Researcher: A loop tyrosine stands out at this site on the bacterial molybdopterin synthase sulfur carrier subunit. The target sequence is: MNRTKILFFATLRHQAGVRSTEMDLPEGTTVHQLKQLLIERFPGLDWQVMDHCLASVNQEYCDDETPIPTGAEVAFFPPVSGGSPTIL

The starting antibody Fv is: VH: QVQLVQSGAEVRKPGASVKVSCKASGDGSGAYIDSWVRQAPGQGLEWMGGILLGADFTNYAQAFQGRVTITANESTSTAYMELSSLRSEDTAIYYCARSNLQYRASDYWGAGTLVTVSS VL: DIQMTQSPSTLSASIGDRVTITCRASEGVSDSLAWYQQKPGKAPKLLIYKASTLESGAPSRFSGSGSGTDFTLTISSLQPDDFATYYCQQGKSINETFGGGTKLEIK

Co-folded model of the target and the binder:
Amino acid sequence: MNRTKILFFATLRHQAGVRSTEMDLPEGTTVHQLKQLLIERFPGLDWQVMDHCLASVNQEYCDDETPIPTGAEVAFFPPVSGGSPTIL
Amino acid sequence: QVQLVQSGAEVRKPGASVKVSCKASGDGSGAYIDSWVRQAPGQGLEWMGGILLGADFTNYAQAFQGRVTITANESTSTAYMELSSLRSEDTAIYYCARSNLQYRASDYWGAGTLVTVSS
Amino acid sequence: DIQMTQSPSTLSASIGDRVTITCRASEGVSDSLAWYQQKPGKAPKLLIYKASTLESGAPSRFSGSGSGTDFTLTISSLQPDDFATYYCQQGKSINETFGGGTKLEIK
Repeated sequence: MNRTKILFFATLRHQAGVRSTEMDLPEGTTVHQLKQLLIERFPGLDWQVMDHCLASVNQEYCDDETPIPTGAEVAFFPPVSGGSPTIL
Repeated sequence: QVQLVQSGAEVRKPGASVKVSCKASGDGSGAYIDSWVRQAPGQGLEWMGGILLGADFTNYAQAFQGRVTITANESTSTAYMELSSLRSEDTAIYYCARSNLQYRASDYWGAGTLVTVSS
Repeated sequence: DIQMTQSPSTLSASIGDRVTITCRASEGVSDSLAWYQQKPGKAPKLLIYKASTLESGAPSRFSGSGSGTDFTLTISSLQPDDFATYYCQQGKSINETFGGGTKLEIK
């Protein structure tokens, strides 16, 4: 088991209801698999949000296929609109 | 689209602190990092740190850890950078920029704020 | 922090020349690399992001290439407006470090 620290940022904190959590993950768990576990644990998160959010592992941005190393810190950021002039 | 308007030039003595503001207007949605970058006279760009919208996440370059504090007020669309224990080598132009998380690049920049540290 | 090394630090060239500037990262940054142009007294301006994507409004004579650790900015035919300082920046790490810059001067 791999004790992993998970951080939520911006609107994801509100949706998750916490700033951070810790989870014991099976060795070789990917970011994709972690997103699936987080949806089950935090009812305010859903797949539409998590599928499009940005992730980092140990302060480096990564894709969903990235394996989570032992003792890692994983952070999640909400989806990016790419500088659109959209009103909030 | 987004304009970043920075506060005016500052003069400080060594040992003091300075706080520079960066107000965004014209709106961009999504997640941005309000980044701070400085440039000493005749020198290159030096990333200092950044804050994700909503003041939830800050990160600082190692060289500035312990001296820089970056904050934001989402209701006024304003970010702040405070640099303490100023030295003469802190004389520089301080830029705010928005780092676009999708592009992984800063597509909007303020005009810069000159901070002069002199006896 | 990921260290970014630009070369050359200064480059002299003539109008019409093909110019190449390089940037090397201390560890892999995949395609998370941007190039900026800065003129004296002005803020930097984004030219290229994701290593090779030209920013809207940037002249087509600019191109970027590379991935991982080695990146190149090319100006195919140098124009008077291109005399400036150029910076690379990695965006792989949350600590978004810059290269030392390349000053492009008229010969």

Modeller: All structures and binding outcomes here are model predictions, and none is a measurement. Antibody residues carry HC or LC, for heavy or light chain, and are numbered sequentially along each. Unprefixed residues are the target's.

Researcher: What does HC G54D/LC I94F do, in CDR-H2 and CDR-L3?

Modeller: The start has no reliable pose, so its contacts are unknown. This mutant is a predicted gain and becomes the working design. HC D54 forms a salt bridge with R13. LC F94 lies against S56, Q59, Y61 and F77, with a backbone hydrogen bond to Q59. Charge pairing, the broad ring or both may anchor the antibody.

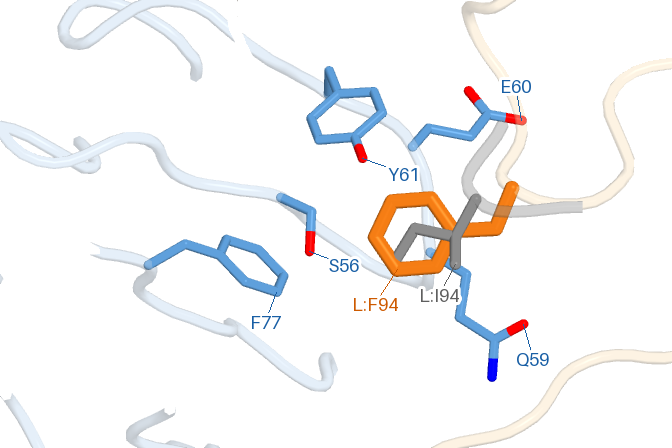
LC I94F beside S56, Q59, Y61 and F77, with the old side chain gray, the new one orange and target residues blue. Each close-up shows one of several predicted models, with close polar atoms joined by dashes; some don't hold up in repeat predictions, and the text doesn't count them.

Researcher: HC D56 pairs with R19, while HC Q102 has no lasting contact. What about HC D56G/Q102I?

Modeller: Predicted binding is about the same, so the working design stays. The salt bridge goes, and HC I102 grazes P79 and S81. In a shifted pose, new hydrogen bonds to A10 and Q59 may compensate.

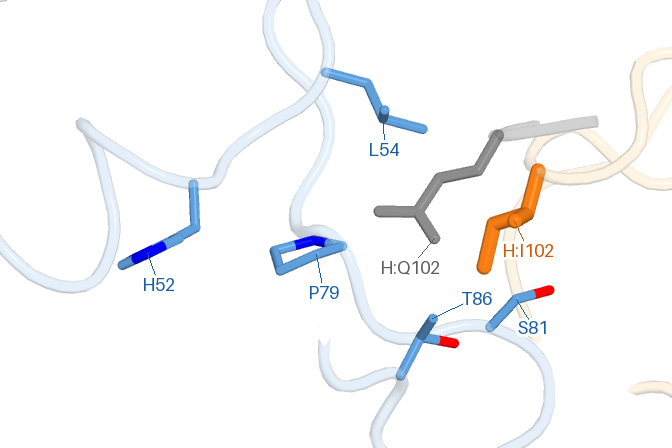
HC Q102I with target L54, P79 and S81.

Researcher: And HC A31G/L52F/F57Y? The alanine brushes P78, the leucine meets F77 and the phenylalanine rests on F9.

Modeller: A large predicted gain makes this the working design. HC G31 brushes I87, and HC F52 stays on F77. HC Y57 covers L7 and F9 and hydrogen-bonds to Q59 and E73, while HC N59 also bonds to Q59. Tyrosine plausibly suits this hydrophobic patch with a polar rim, though the three mutations share the credit.

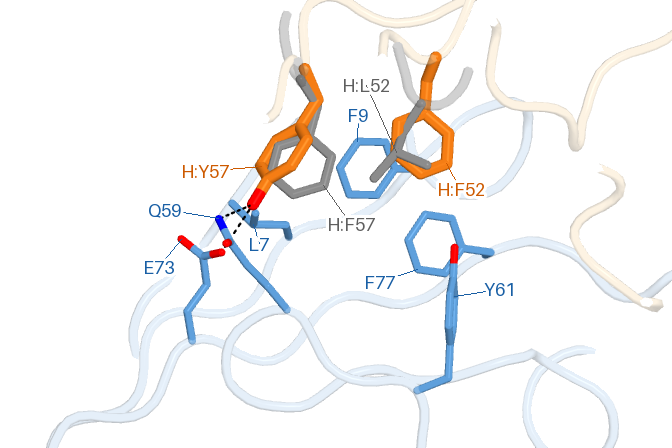
HC F57Y/L52F with target L7, F9, Q59, E73 and F77.

Researcher: HC D54 now only grazes A10, and HC R98 has no steady partner. How does HC D54L/R98L fare?

Modeller: It underperforms in silico. Neither leucine holds the target, and the pose moves. The contacts don't explain the loss.

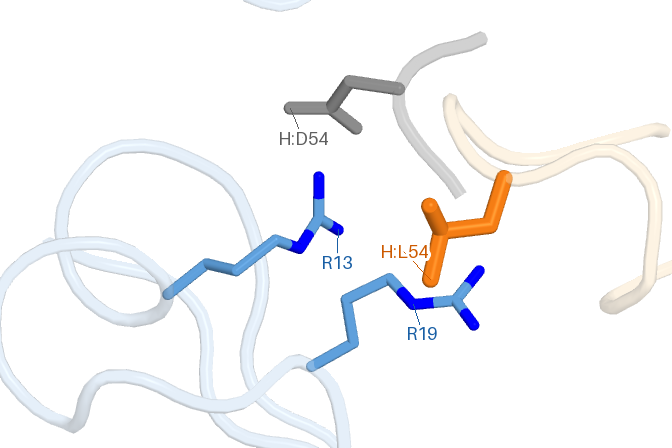
HC D54L with target R13 and R19, the old binder laid onto the new pose.

Researcher: What about HC A55W/HC R104I/LC F94N? HC A55 sits on F9, HC R104 on Y61, and LC F94 spans S56, Q59, Y61 and F77.

Modeller: Predicted binding is far weaker, with no dependable pose. Tryptophan may crowd F9, and asparagine cannot replace an aromatic face, but the causes can't be separated.

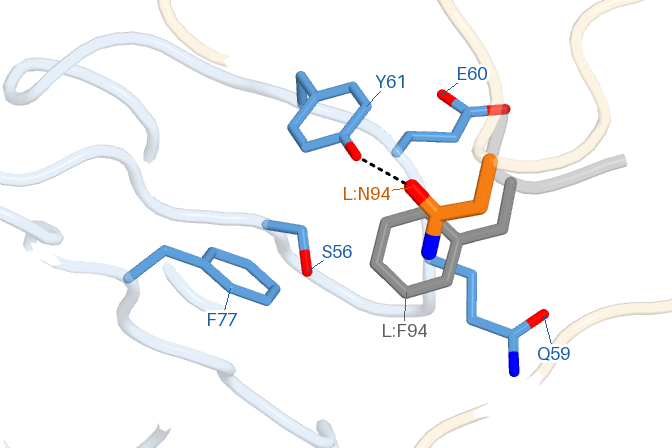
LC F94N with target S56, Q59, Y61 and F77.

Researcher: HC Y57F/LC F94V changes that same LC ring, plus the tyrosine touching L7, F9, Q59 and E73. What follows?

Modeller: A large predicted loss. HC F57 retains only F9. LC V94 keeps the backbone bond and touches Q59 and Y61, but seems too short for S56 and F77.

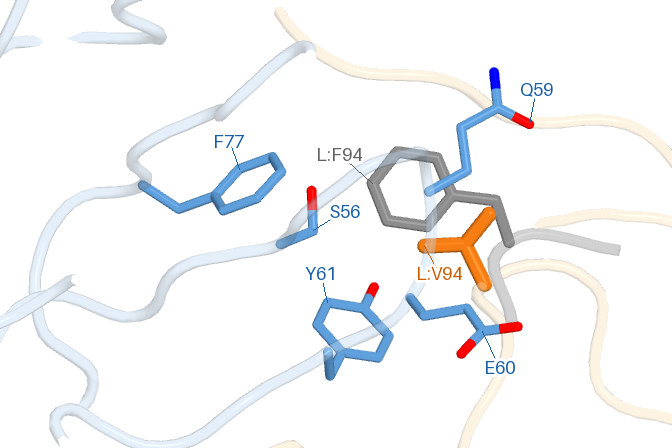
LC F94V with target S56, Q59, Y61 and F77.

Researcher: From those same contacts, what does HC Y57F/LC F94D give?

Modeller: It is expected to hurt greatly, and no reliable pose emerges. Besides the missing hydroxyl, burying a charge beside the target's aromatic rings is probably costly.

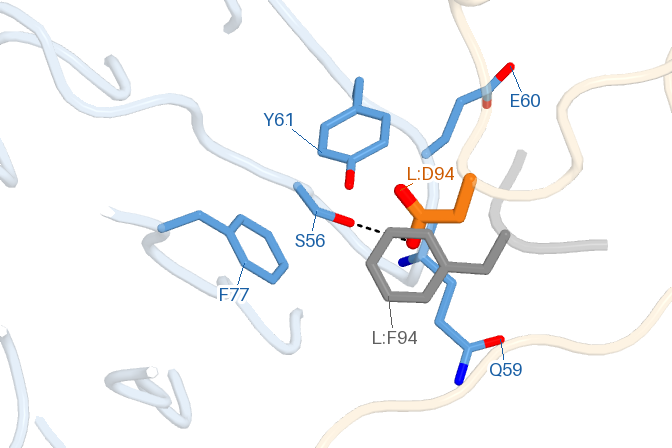
LC F94D with target S56, Q59, E60, Y61 and F77.

Researcher: And HC Y57F/Y103I? The first tyrosine bonds to Q59 and E73, while the second has no stable contact.

Modeller: Predicted binding is weaker. HC F57 touches only Q59, HC I103 stays unengaged, and HC N59 loses its bond to Q59. The hydroxyl may help position CDR-H2.

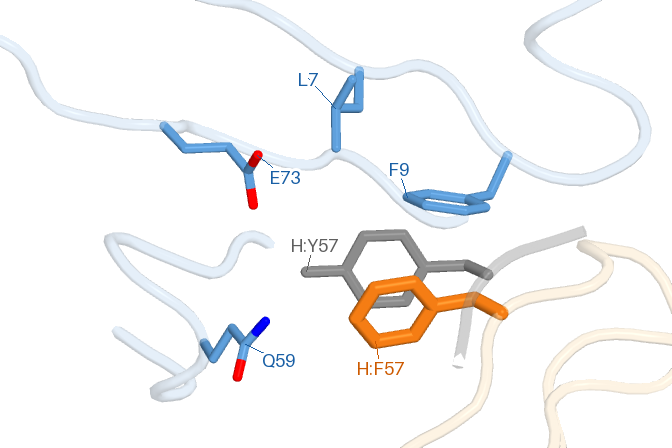
HC Y57F with target L7, F9, Q59 and E73.

Researcher: HC R104 leans on Y61, and LC F94 reaches S56, Q59, Y61 and F77. How does HC R104L/LC F94I compare?

Modeller: It underperforms by a wide margin in silico. HC L104 still meets Y61, but LC I94 misses S56 and F77, and HC Y57 loses its Q59 bond. Hydrophobicity alone seems insufficient at LC 94, although removing the arginine may also matter.

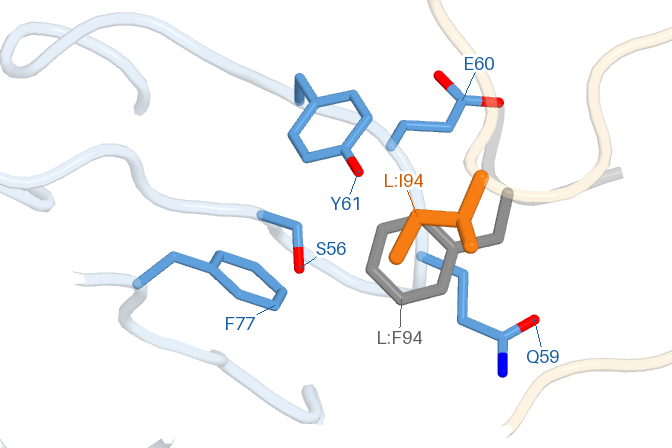
LC F94I with target S56, Q59, Y61 and F77.

Researcher: What of HC Y57T/L101T, replacing the ring over L7 and F9 and a CDR-H3 leucine against Y61 and F77?

Modeller: That is a predicted loss. HC T57 merely skims F9 and Q59, and HC T101 keeps Y61 but not F77. The threonines are probably too small to cover this surface.

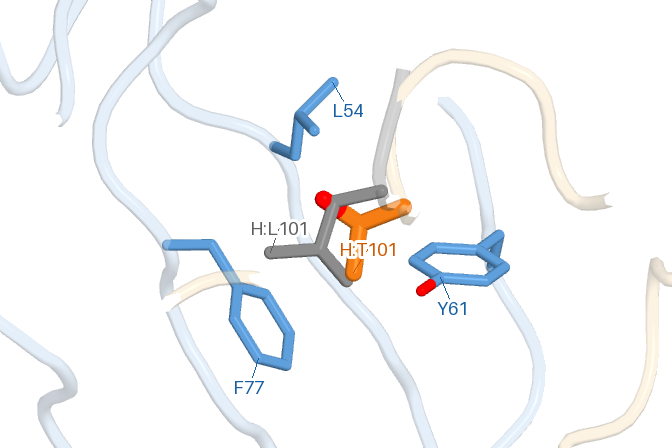
HC L101T with target L54, Y61 and F77.

Researcher: HC D56 now just brushes R19, and HC D107 has no regular partner. Does HC D56E/D107L matter?

Modeller: Predicted binding is essentially unchanged, and the mutations are not kept. Neither new residue engages the target, suggesting both positions are peripheral.

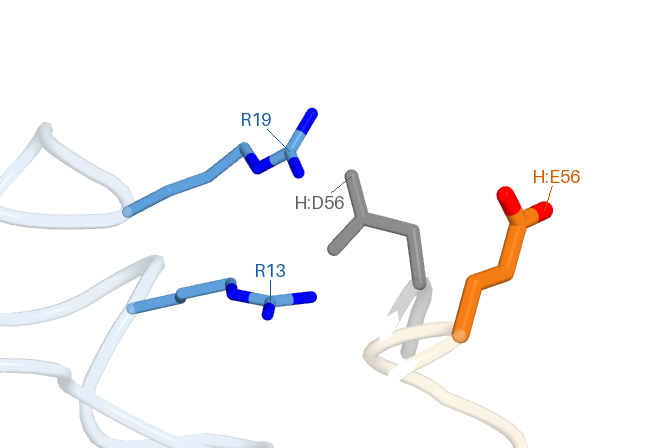
HC D56E with target R13 and R19.

Researcher: And HC N59D/Y103I? The asparagine hydrogen-bonds to Q59, and the tyrosine is unengaged.

Modeller: The pair is expected to hurt. Neither replacement makes a steady contact, and HC Y57 loses its bond to E73. A negative charge may be unwelcome near that glutamate, but HC Y103I could contribute.

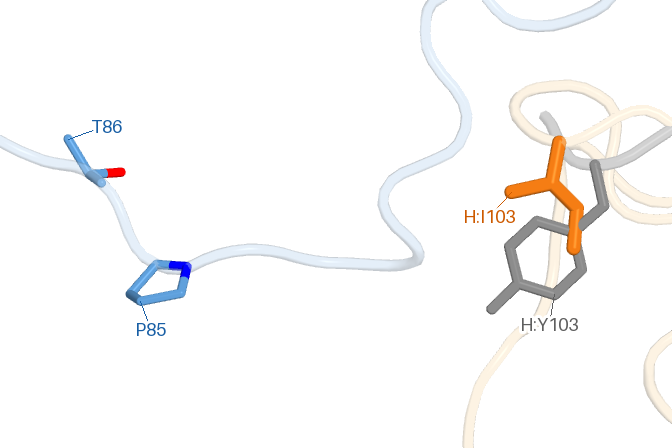
HC Y103I with target P85 and T86.

Researcher: HC Y32, in CDR-H1, rests on I87, and LC F94 on its patch around Y61. What does HC Y32F/LC F94V do?

Modeller: Predicted binding is much weaker. HC F32 only grazes V80, LC V94 again misses S56 and F77, and HC Y57 loses its Q59 bond. The smaller LC side chain is a likely contributor.

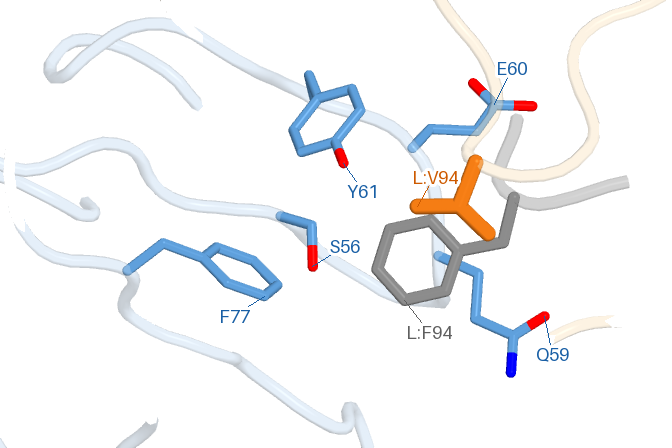
LC F94V with target S56, Q59, Y61 and F77.

Researcher: What about HC Y57F/Q102V? The tyrosine bonds to Q59 and E73, and the glutamine now lies against V80.

Modeller: The predicted loss is large. The pose holds, HC V102 still meets V80, and HC F57 touches F9 and Q59. That points toward the lost hydrogen bonds and L7 contact, without isolating them.

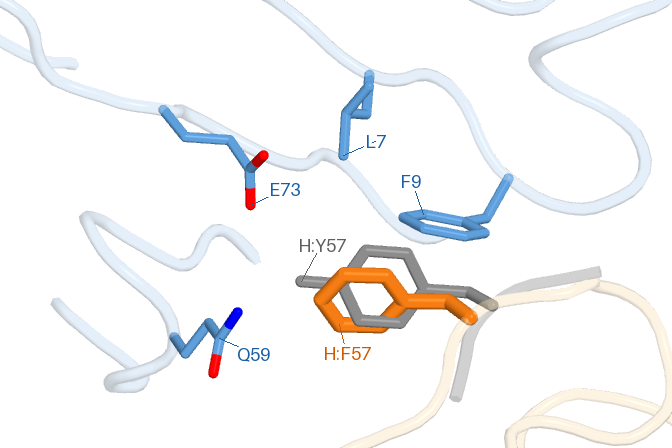
HC Y57F with target L7, F9, Q59 and E73.

Researcher: HC S29 bonds to the I87 backbone, HC I33 skims Y61, and LC E27 sits near the like-charged E60. How does HC S29I/HC I33W/LC E27Y fare?

Modeller: It comes out about level in silico, so the working design stands. LC Y27 lies against E60 and hydrogen-bonds to it, while both HC positions lose contact. These effects may cancel, or each may be small.

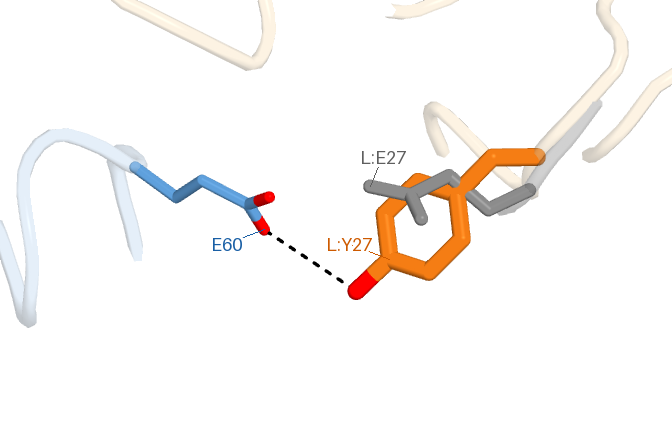
LC E27Y with target E60.

Researcher: And HC N59Y/LC G91Q? The asparagine bonds to Q59, and the glycine lightly touches Y61.

Modeller: Predicted binding is stronger, and this becomes the working design. HC Y59 rests against Q59, and LC Q91 still only brushes Y61. The pose shifts, taking LC F94 off F77. Ring packing may outweigh the old hydrogen bond, though either mutation could be responsible.

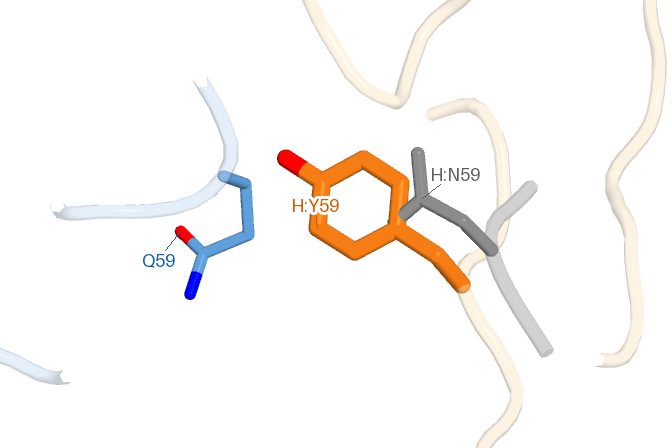
HC N59Y with target Q59.

Researcher: HC F52 now covers F9 and F77, HC Y57 meets L7, F9 and E73, and HC Q102 touches V80. What does HC F52M/Y57F/Q102R give?

Modeller: It underperforms in silico. HC M52 contacts Y61 and F77, HC F57 contacts F9 and F77, and HC R102 grazes P85 and T86. The rearranged packing apparently fails to replace the E73 bond and the L7 and V80 contacts.

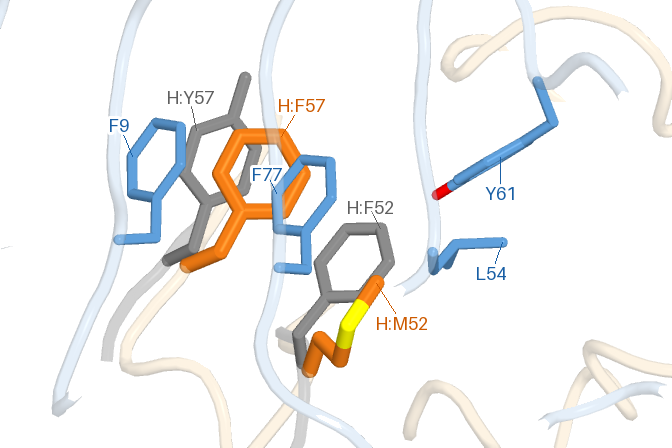
HC Y57F/F52M with target F9, L54, Y61 and F77, the old binder laid onto the new pose.

Researcher: What about HC F52V/D54W? That ring spans F9 and F77, and the aspartate's backbone bonds to R13.

Modeller: It is expected to hurt considerably. HC V52 keeps only F77, and HC W54 brushes A10 without the R13 bond. LC F94 regains F77, but that seemingly cannot offset the losses in CDR-H2.

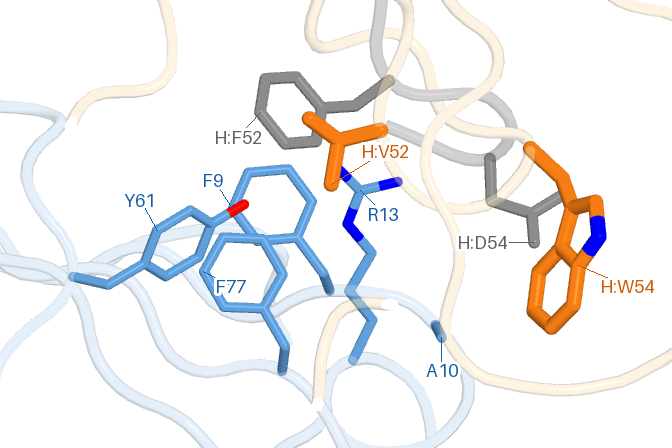
HC D54W/F52V with target F9, A10, R13 and F77.

Researcher: Which design is best overall?

Modeller: The one carrying HC A31G/L52F/G54D/F57Y/N59Y and LC G91Q/I94F. It has a confidently modelled interface and far stronger predicted binding than the start. Its sequence is: VH: QVQLVQSGAEVRKPGASVKVSCKASGDGSGGYIDSWVRQAPGQGLEWMGGIFLDADYTYYAQAFQGRVTITANESTSTAYMELSSLRSEDTAIYYCARSNLQYRASDYWGAGTLVTVSS VL: DIQMTQSPSTLSASIGDRVTITCRASEGVSDSLAWYQQKPGKAPKLLIYKASTLESGAPSRFSGSGSGTDFTLTISSLQPDDFATYYCQQQKSFNETFGGGTKLEIK

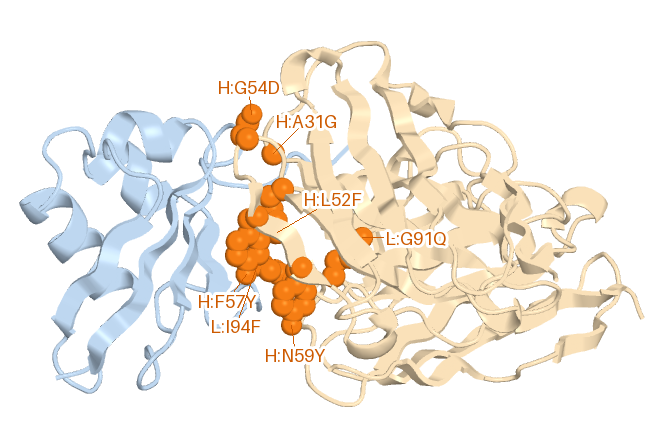
The whole final complex, with the target pale blue, the binder pale orange and side chains that differ from the start as orange spheres.

Researcher: What does this target want from a binder?

Modeller: Mutations always come in groups here, so individual preferences are inferences. The predictions favor covering F9, Y61 and F77 while hydrogen-bonding to their polar surroundings. The clearest preferences are phenylalanine at LC 94, against S56, Q59 and Y61, and tyrosine at HC 57, with its ring on L7 and F9 and its hydroxyl toward E73. Every mutant replacing either is a predicted loss.

Around them, the favored design has aromatic rings at HC 52 and HC 59, a small HC A55 against F9, and HC L101 across Y61 and F77. HC R104 adds packing on Y61. Backbone hydrogen bonds tie LC K92 to Y61, LC F94 to Q59 and HC D54 to R13.

The predictions argue against aliphatic or small polar residues at LC 94 and against phenylalanine or threonine at HC 57. More tentatively, they disfavor smaller side chains at HC 52 or HC 101, bulky hydrophobic ones at HC 54 or HC 55, and aspartate at HC 59.